# Designing an antibody against Contactin-6

The target is a fibronectin type-III domain of mouse Contactin-6: APGNINGGGGSRSELVITWEAIPEELQNGEGFGYIVMFRPVGTTAWMKERVALVESSKFIYRNESIMPLSPFEVKVGVYNNEGEGSLSTVTIVYSGED

The starting antibody Fv, numbered sequentially along each chain (H: heavy, L: light; target residues have no prefix): VH: EVQLQESGAELMKPGASVKISCKATGYTFTDYDMEWIKQRPGHSLEWIGEIDVEYGSAYYNEKVKGKVTFTADASSNTAYMQLSSLTSEDSAVYYCARSGALFDYWGQGTTLTVSS VL: DIELTQSPATLSVTPGDSVSLSCRASQSIRDVLHWYQQKSHESPRLLIKYANILESGIPSRFSGSGSGTDFTLSINSVETEDFGVYFCQQGLRAPYTFGGGTKLDIK

Predicted structure:
């Protein structure tokens, strides 16, 4: 699972999530990418997005209903053509200011 | 009402293995991670790690790497922690608790005593 | 790991006194600091989350403040059921860590 999950920054109702990329030599199989799971603190339903491998280890979620500086629970995992790997533990990431 | 019911106290010999259970009721089991916390007499609380009970993904504190294994059975709403190669340092109260990052509901604790 | 240092280790008070308990983090944890109460022979109970949000069912005499590295739990007019040990906990990132605790004793 990816480590060093962080966030912050962004503007108006954005949630910016970053993580430490898995080294290329450990990326197994075609179709390698990341899974980002997130939900507002206090809710139960996870939003889950696949992030295809590009040079980025960053995901931005934009929604006008997001309140500024609000906390989200975040997990990051990996996938490839054979399925999903393990997920990280929870990290708290705050939505943007403004 | 959210409740976490742990298995009973254990008296074990050094070198043995033990499996502690935590049965959850009053909420949708797969909506929340299950956490495990250790408290030795005279010491503070120590987070052991967590399991995502929906996907079976476990994360362990480096301080307990190789000592513990987490599993979960969603059909019985039960999470398990197995401790192996027991020593006197493993004597403690072990809690399960709900939710990652903070711990809003706790089990009653399982006292493990390891003595020869 | 993010270390949390609680002070004082023990605080002896008479019911009716107002008290403040301190928790200091080794690095900024923003406001992701939670407080728990543990009475003798009981499991911990969540009191305050995210530095200053009172958990449902907790009396309003409890309050929390602080951000970054310095945090305070305040009890206005201590009652007899408040005696026990209080722990702070950071939840910003794993490994989640606890302070060493402050024991609140009756004088």
């Amino acid at each position: 699972a990816p480590g060093n999950i962080n966030g912050g920054g962004g503007s108006r109702s954005e949630l910016v999530i970053t993580w430490e990329a898995i080294p290329e030599e450990l990326q197994n199989g075609e179709g390698f990418g990341y899974i980002v799971m997130f939900r507002p603190v206090g809710t139960t339903a996870w939003m889950k997005e696949r992030v295809a491998l590009v040079e980025s280890s960053k995901f931005i979620y934009r929604n006008e209903s997001i309140m500024p500086l609000s906390p989200f629970e975040v997990k990051v995992g990996v996938y490839n053509n054979e399925g999903e790997g393990s997920l990280s533990t929870v990290t708290i990431v705050y939505s943007g200011e403004d | 009402e959210v409740q976490l019911q742990e298995s009973g106290a254990e008296l074990m010999k050094p070198g043995a293995s033990v499996k502690i259970s935590c049965k959850a009721t009053g909420y949708t089991f797969t909506d929340y991670d299950m956490e495990w916390i250790k408290q030795r007499p005279g010491h503070s609380l120590e987070w052991i790690g967590e399991i995502d009970v929906e996907y079976g993904s476990a994360y362990y504190n480096e301080k307990v790497k190789g000592k513990v294994t987490f599993t979960a059975d969603a059909s019985s709403n039960t999470a398990y922690m197995q401790l192996s190669s027991l020593t006197s340092e493993d004597s403690a109260v072990y809690y399960c608790a709900r939710s990652g990052a903070l711990f809003d509901y706790w089990g009653q604790g399982t006292t493990l005593t390891v003595s020869s | 790991d993010i270390e949390l240092t609680q002070s004082p280790a023990t605080l002896s008070v008479t019911p009716g006194d107002s008290v403040s308990l301190s928790c200091r983090a080794s690095q900024s944890i923003r406001d992701v600091l939670h407080w728990y109460q543990q009475k003798s022979h009981e499991s911990p109970r969540l009191l305050i989350k995210y530095a200053n949000i009172l958990e449902s069912g907790i009396p309003s005499r409890f309050s929390g403040s602080g951000s970054g590295t310095d945090f305070t739990l305040s009890i206005n007019s201590v009652e007899t059921e408040d005696f026990g040990v209080y722990f702070c906990q950071q939840g910003l990132r794993a490994p989640y860590t606890f302070g060493g605790g402050t024991k609140l004793d009756i004088k």

All structures and binding effects here are computed predictions, not measurements.

## Design 1

Problem: H:D31→Y puts an aromatic ring in CDR-H1. The starting design has no reliable pose, so the aspartate's contacts are unknown. How does predicted affinity respond?

Solution: It decreases. The pose remains uncertain, leaving no contacts to explain why, and the starting design stays the incumbent, the best so far.

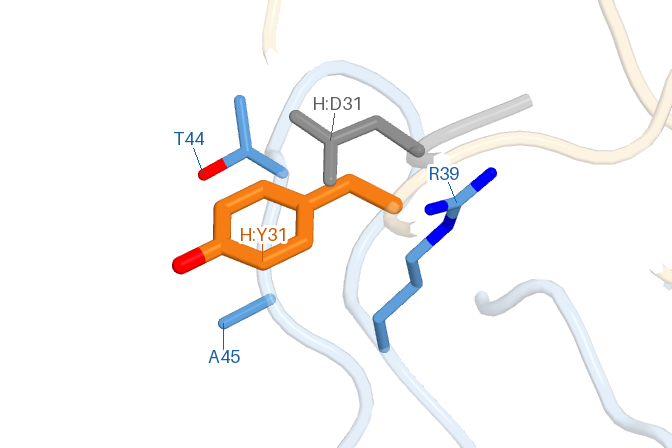
H:D31→Y near target R39, T44 and A45, with the old side chain gray, the new one orange and target residues blue. In every panel, a dashed line is a polar contact in that particular model; the text goes by what most predictions agree on, which may be fewer bonds.

## Design 2

Problem: H:Y59→S trades a CDR-H2 ring, whose partners are undefined, for a small polar side chain. What follows?

Solution: The design is predicted to bind more weakly, and the tyrosine stays. Losing its broad surface may matter, but the complex is too uncertain to say.

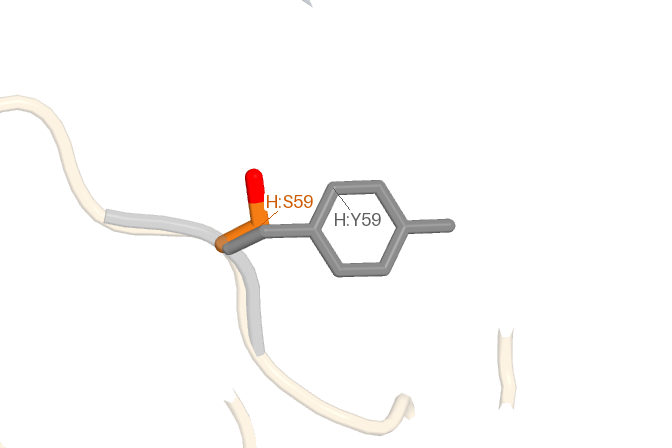
H:Y59→S, with the old binder overlaid on the new pose and no target residue close enough to draw.

## Design 3

Problem: H:D31→E keeps the negative charge and lengthens the side chain. The aspartate still has no known partner. What does the extra reach do?

Solution: Predicted affinity is lower, again without a dependable pose. Neither replacement matches the aspartate, which is retained.

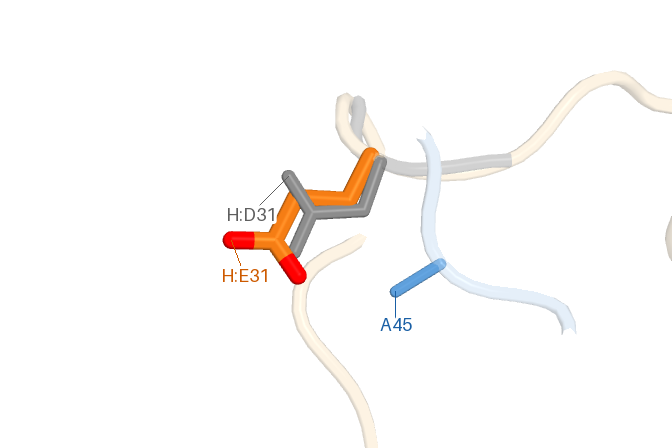
H:D31→E near target A45, with the old binder overlaid on the new pose.

## Design 4

Problem: L:Y96→F removes the hydroxyl from a CDR-L3 tyrosine whose contacts are unresolved. How does the bare ring fare?

Solution: Predicted affinity decreases, so the incumbent stands. The hydroxyl is the only difference and may have a role, though the unsettled pose cannot show one.

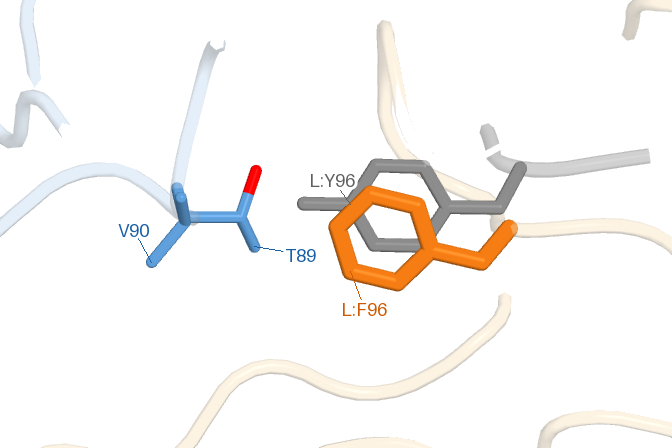
L:Y96→F near target T89 and V90.

## Design 5

Problem: L:D31→L replaces a CDR-L1 aspartate, with no established contacts, by a nonpolar residue of similar size. What is the effect?

Solution: Predicted affinity increases greatly, and this design becomes the incumbent. A defined pose emerges, in which the leucine only grazes target Y94. So faint a contact hardly explains the gain. Removing a charge that is costly to shield from water beside this aromatic residue may matter more.

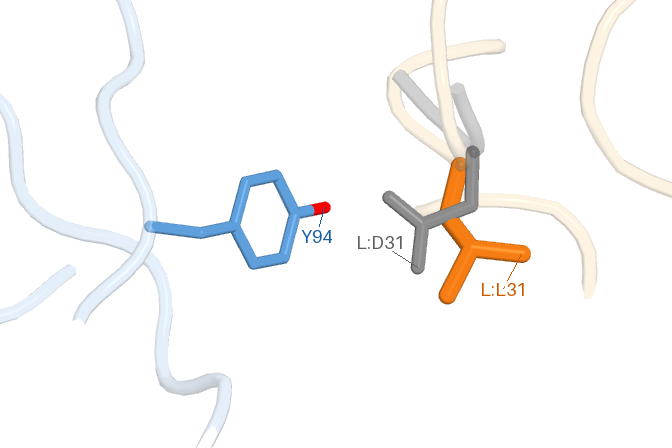
L:D31→L beside target Y94.

## Design 6

Problem: In the incumbent, H:Y59 rests against target T89. H:Y59→H offers a smaller ring whose nitrogens can form hydrogen bonds. How does it compare?

Solution: This design is predicted to bind more tightly and takes over as incumbent. The histidine keeps the T89 contact, adds one with S88 and hydrogen-bonds to the backbone of L87, although H:S57 loses touch with S86. A compact polar ring probably suits the exposed backbone of this target loop.

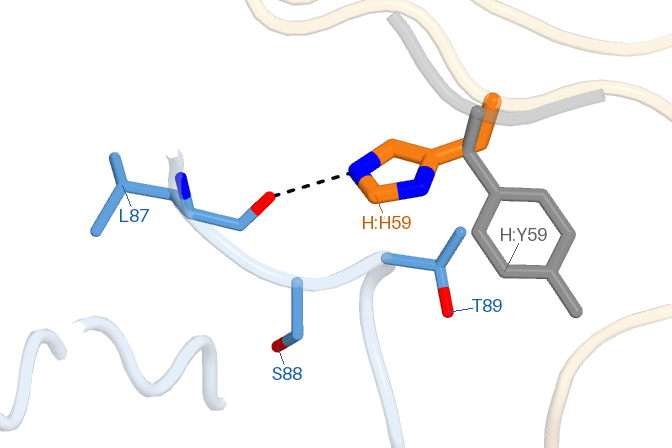
H:Y59→H with target L87, S88 and T89.

## Design 7

Problem: L:Y96 now hydrogen-bonds to the backbone of target V90. What happens with L:Y96→L, a shorter, purely nonpolar side chain?

Solution: Predicted affinity is lower, and the tyrosine is kept. Leucine makes no lasting target contact. L:R93 gains a hydrogen bond to N6, but this apparently cannot make up for the lost bond to V90.

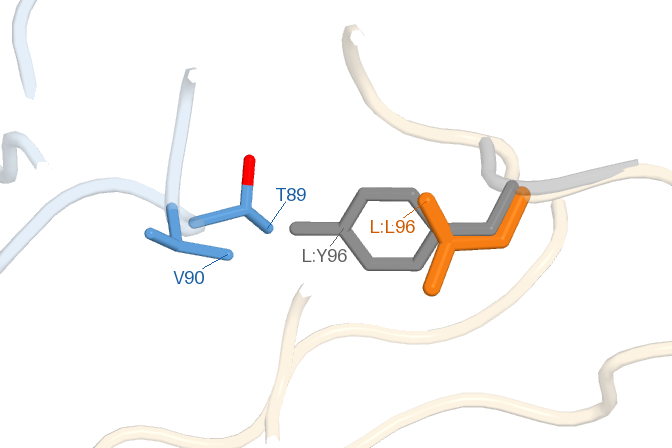
L:Y96→L near target T89 and V90.

## Design 8

Problem: H:E50, in CDR-H2, lies against target T89. H:E50→M removes its charge while keeping a long, flexible side chain. What is the outcome?

Solution: Predicted affinity is about the same, and the incumbent stays. Methionine also lies against T89, and L:R93 picks up contact with T91. The position seems to supply surface for the threonine, with little role for charge.

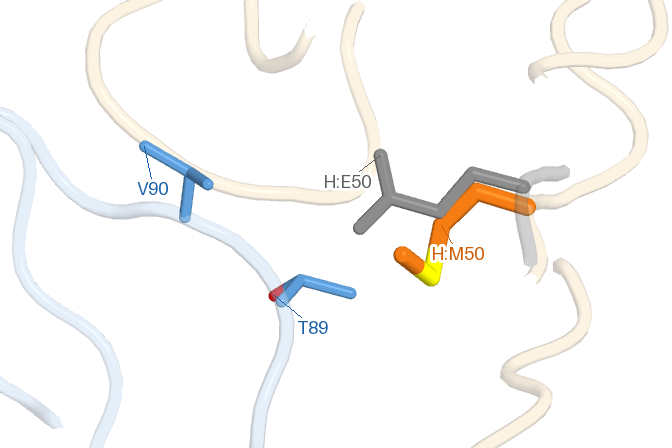
H:E50→M with target T89 and V90.

## Design 9

Problem: H:S57, in CDR-H2, hydrogen-bonds to the backbone of target L87. H:S57→I exchanges the hydroxyl for a branched hydrocarbon. How does the trade turn out?

Solution: Predicted affinity is higher, making this the incumbent. Isoleucine gives up the hydrogen bond and nestles against L87, while nearby H:Y55 gains a hydrogen bond to K48. Covering the nonpolar leucine, perhaps helped by that new bond, seems worth more than the serine's interaction.

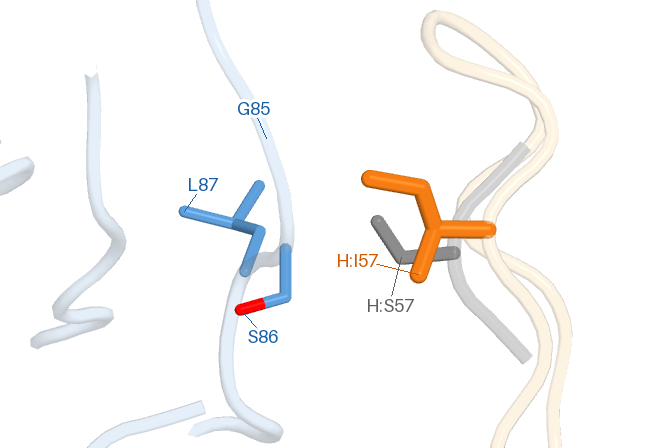
H:S57→I with target G85, S86 and L87.

## Design 10

Problem: H:H59 bonds to the L87 backbone and touches S88 and T89. What does the larger ring system of H:H59→W do?

Solution: Predicted affinity decreases sharply, so the histidine remains. Tryptophan keeps only the T89 contact, and H:Y55 loses its contact with M37. The bulky ring probably cannot place its nitrogen for the backbone bond and may push CDR-H2 out of position.

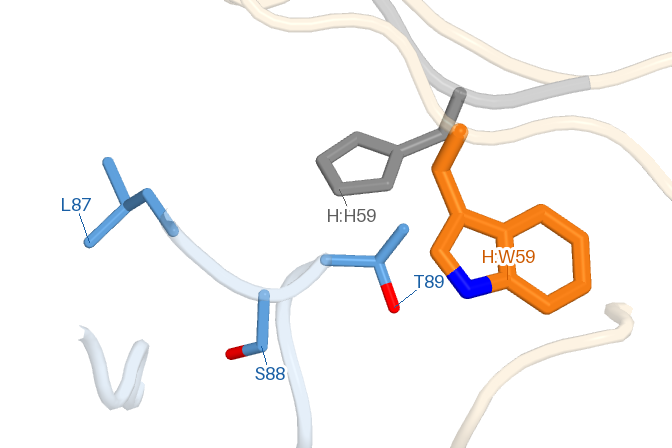
H:H59→W with target L87, S88 and T89.

## Design 11

Problem: L:Y96→A cuts the tyrosine that bonds to the V90 backbone down to a methyl group. How does the design fare?

Solution: It is predicted to bind much more weakly and is dropped. Alanine has no stable target contact. Although L:R93 gains a hydrogen bond to N6, H:Y55 parts from M37 and H:I57 from L87. These heavy-chain losses suggest that the tyrosine helps steady the wider interface.

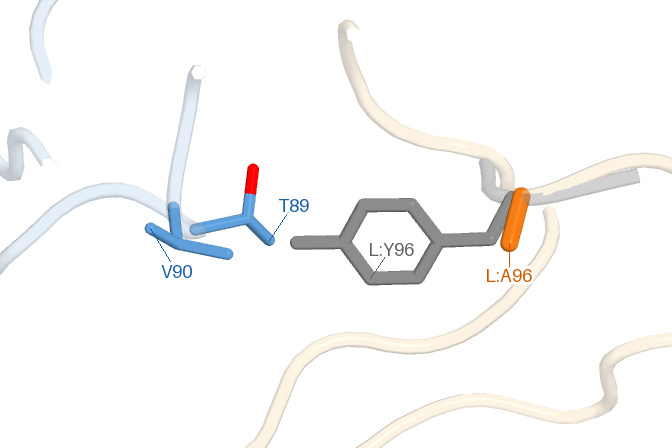
L:Y96→A near target T89 and V90.

## Design 12

Problem: H:E54 sits in CDR-H2 without a persistent target contact. What comes of deleting its side chain with H:E54→G?

Solution: Predicted affinity is essentially unchanged, and the incumbent is retained. Glycine makes no lasting contact either, so this side chain probably contributes little despite its place in a binding loop.

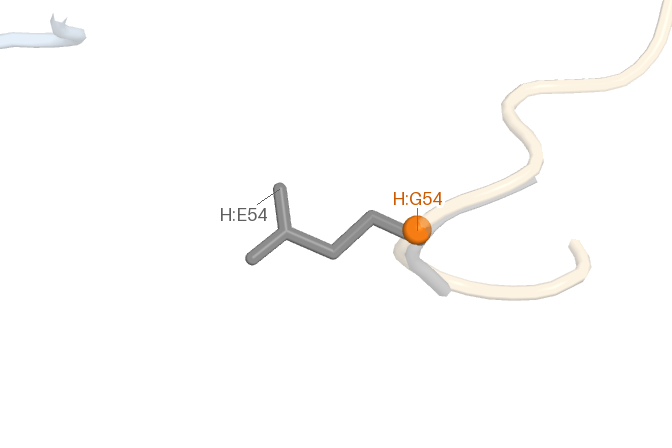
H:E54→G, with no target residue close enough to draw.

## Design 13

Problem: L:Y96→M puts a long, flexible side chain in place of the tyrosine bonded to the V90 backbone. How does predicted affinity compare?

Solution: It is lower, and the substitution is discarded. Methionine merely brushes V90. Like phenylalanine, leucine and alanine, it lacks a hydroxyl, which suggests that nonpolar bulk cannot stand in for the hydrogen bond.

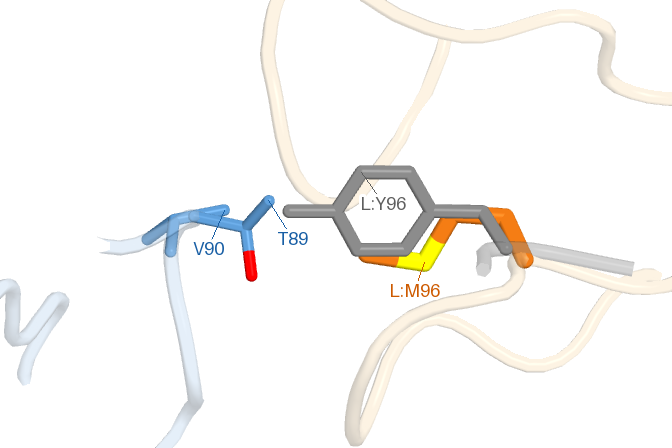
L:Y96→M near target T89 and V90.

## Design 14

Problem: H:Y32, in CDR-H1, leans on target T44. What does a positive charge do here, with H:Y32→K?

Solution: Predicted affinity holds about level, and the incumbent stays. The lysine lies close to the similarly charged R39, and both this position and H:D31 lose contact with T44. These unfavorable-looking changes do not explain the neutral result, though the T44 contacts may simply count for little.

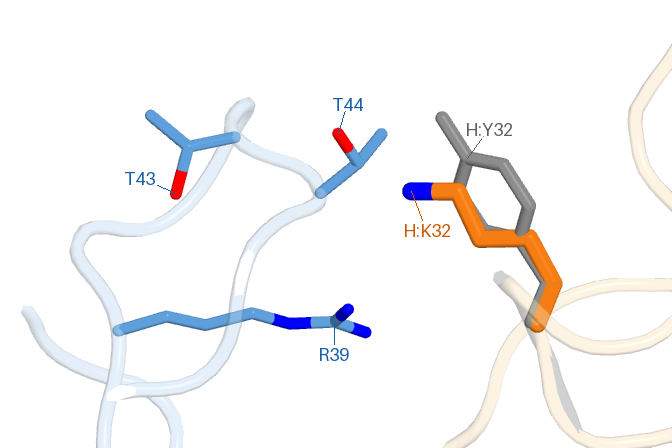
H:Y32→K with target R39, T43 and T44.

## Design 15

Problem: H:H59→N swaps the ring that touches S88 and T89 and bonds to the L87 backbone for a small amide. What is the result?

Solution: Predicted affinity is similar, so histidine is carried forward. Asparagine preserves the L87 hydrogen bond and the T89 contact. It loses S88, while H:W47 comes to touch T89. Histidine and asparagine both make the bond that tyrosine and tryptophan miss, so it is probably what counts most here.

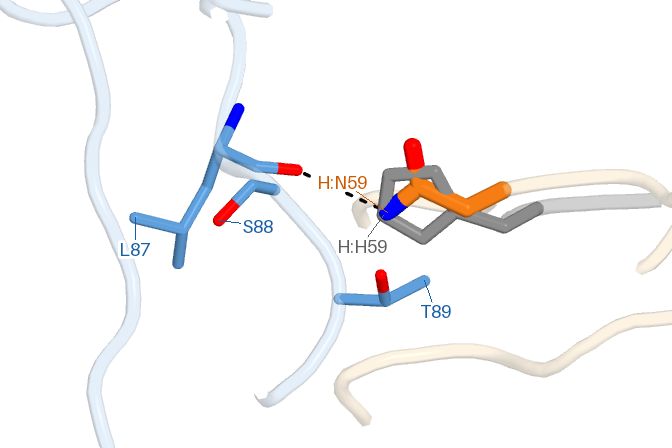
H:H59→N with target L87, S88 and T89.

## Design 16

Problem: L:Y50, in CDR-L2, sits against target V41. L:Y50→K replaces the ring with a flexible, charged side chain. What follows?

Solution: Predicted affinity is far lower, and the tyrosine stays. Lysine touches V41 and P71 and bonds to the V41 backbone, but the pose shifts. H:D33 now touches and hydrogen-bonds to W46, and H:D52 meets L87. Meanwhile H:D31 loses its backbone bond to R39 and its T44 contact, and H:E50 leaves T89. The ring may hold the antibody in an orientation that these new contacts cannot match.

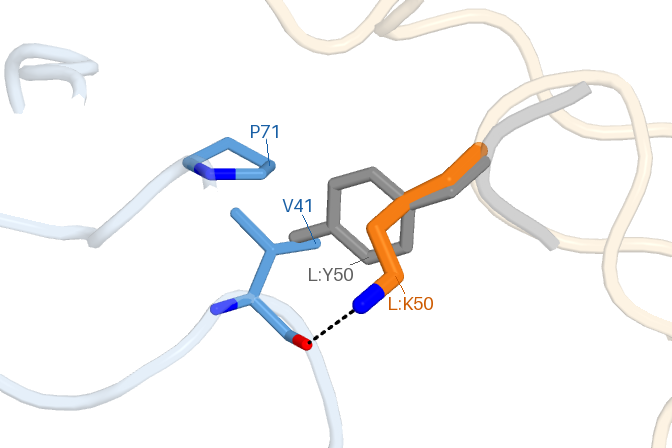
L:Y50→K with target V41 and P71, the old binder overlaid on the new pose.

## Design 17

Problem: L:L92, in CDR-L3, forms a backbone-to-backbone hydrogen bond with target I92. How does enlarging its side chain through L:L92→F affect the design?

Solution: It is predicted to bind more weakly, leaving the incumbent in place. The backbone bond survives, and L:R93 adds hydrogen bonds to N6 and the I5 backbone. The contacts do not account for the decrease, though the rigid ring may fit the loop less comfortably.

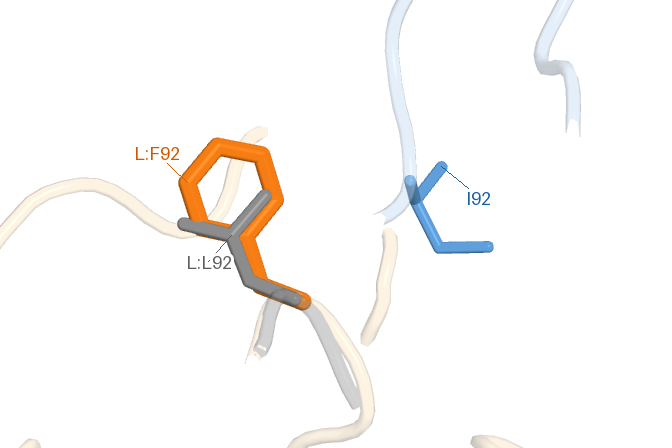
L:L92→F beside target I92.

## What the target wants

The best design overall is Design 9, which carries L:D31→L, H:Y59→H and H:S57→I and has much higher predicted affinity than the start: VH: EVQLQESGAELMKPGASVKISCKATGYTFTDYDMEWIKQRPGHSLEWIGEIDVEYGIAHYNEKVKGKVTFTADASSNTAYMQLSSLTSEDSAVYYCARSGALFDYWGQGTTLTVSS VL: DIELTQSPATLSVTPGDSVSLSCRASQSIRLVLHWYQQKSHESPRLLIKYANILESGIPSRFSGSGSGTDFTLSINSVETEDFGVYFCQQGLRAPYTFGGGTKLDIK

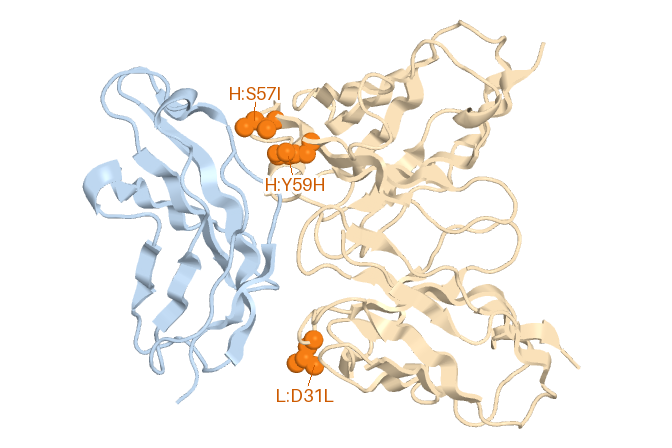
The final complex, with the target pale blue, the binder pale orange and side chains that differ from the start as orange spheres.

The predicted interface centers on the target loop from L87 to V90 and the strand that follows. The predictions favor hydrogen bonds to this loop's backbone, from histidine or asparagine at H:59 to L87 and from tyrosine at L:96 to V90. They also favor nonpolar cover for L87 from isoleucine at H:57. Against T89, H:50 can be glutamate or methionine.

Along the strand, L:L92 pairs with the I92 backbone, H:A101 and L:V32 cover I92, and L:V32 and L:R30 meet Y94. Nearby, leucine is strongly favored over aspartate at L:31. Elsewhere, L:Y50 lies against V41 and H:D31 bonds through its backbone to R39. H:D33 and H:D52 form salt bridges with K75, and H:Y55 engages M37, L87 and K48, although these three binder positions were never varied. H:54 and H:32 tolerate the substitutions tried.

The predictions argue against bulky rings at H:59, nonpolar replacements at L:96, lysine at L:50 and phenylalanine at L:92. Extra hydrogen bonds elsewhere do not rescue predicted affinity when the central contacts or the pose are lost.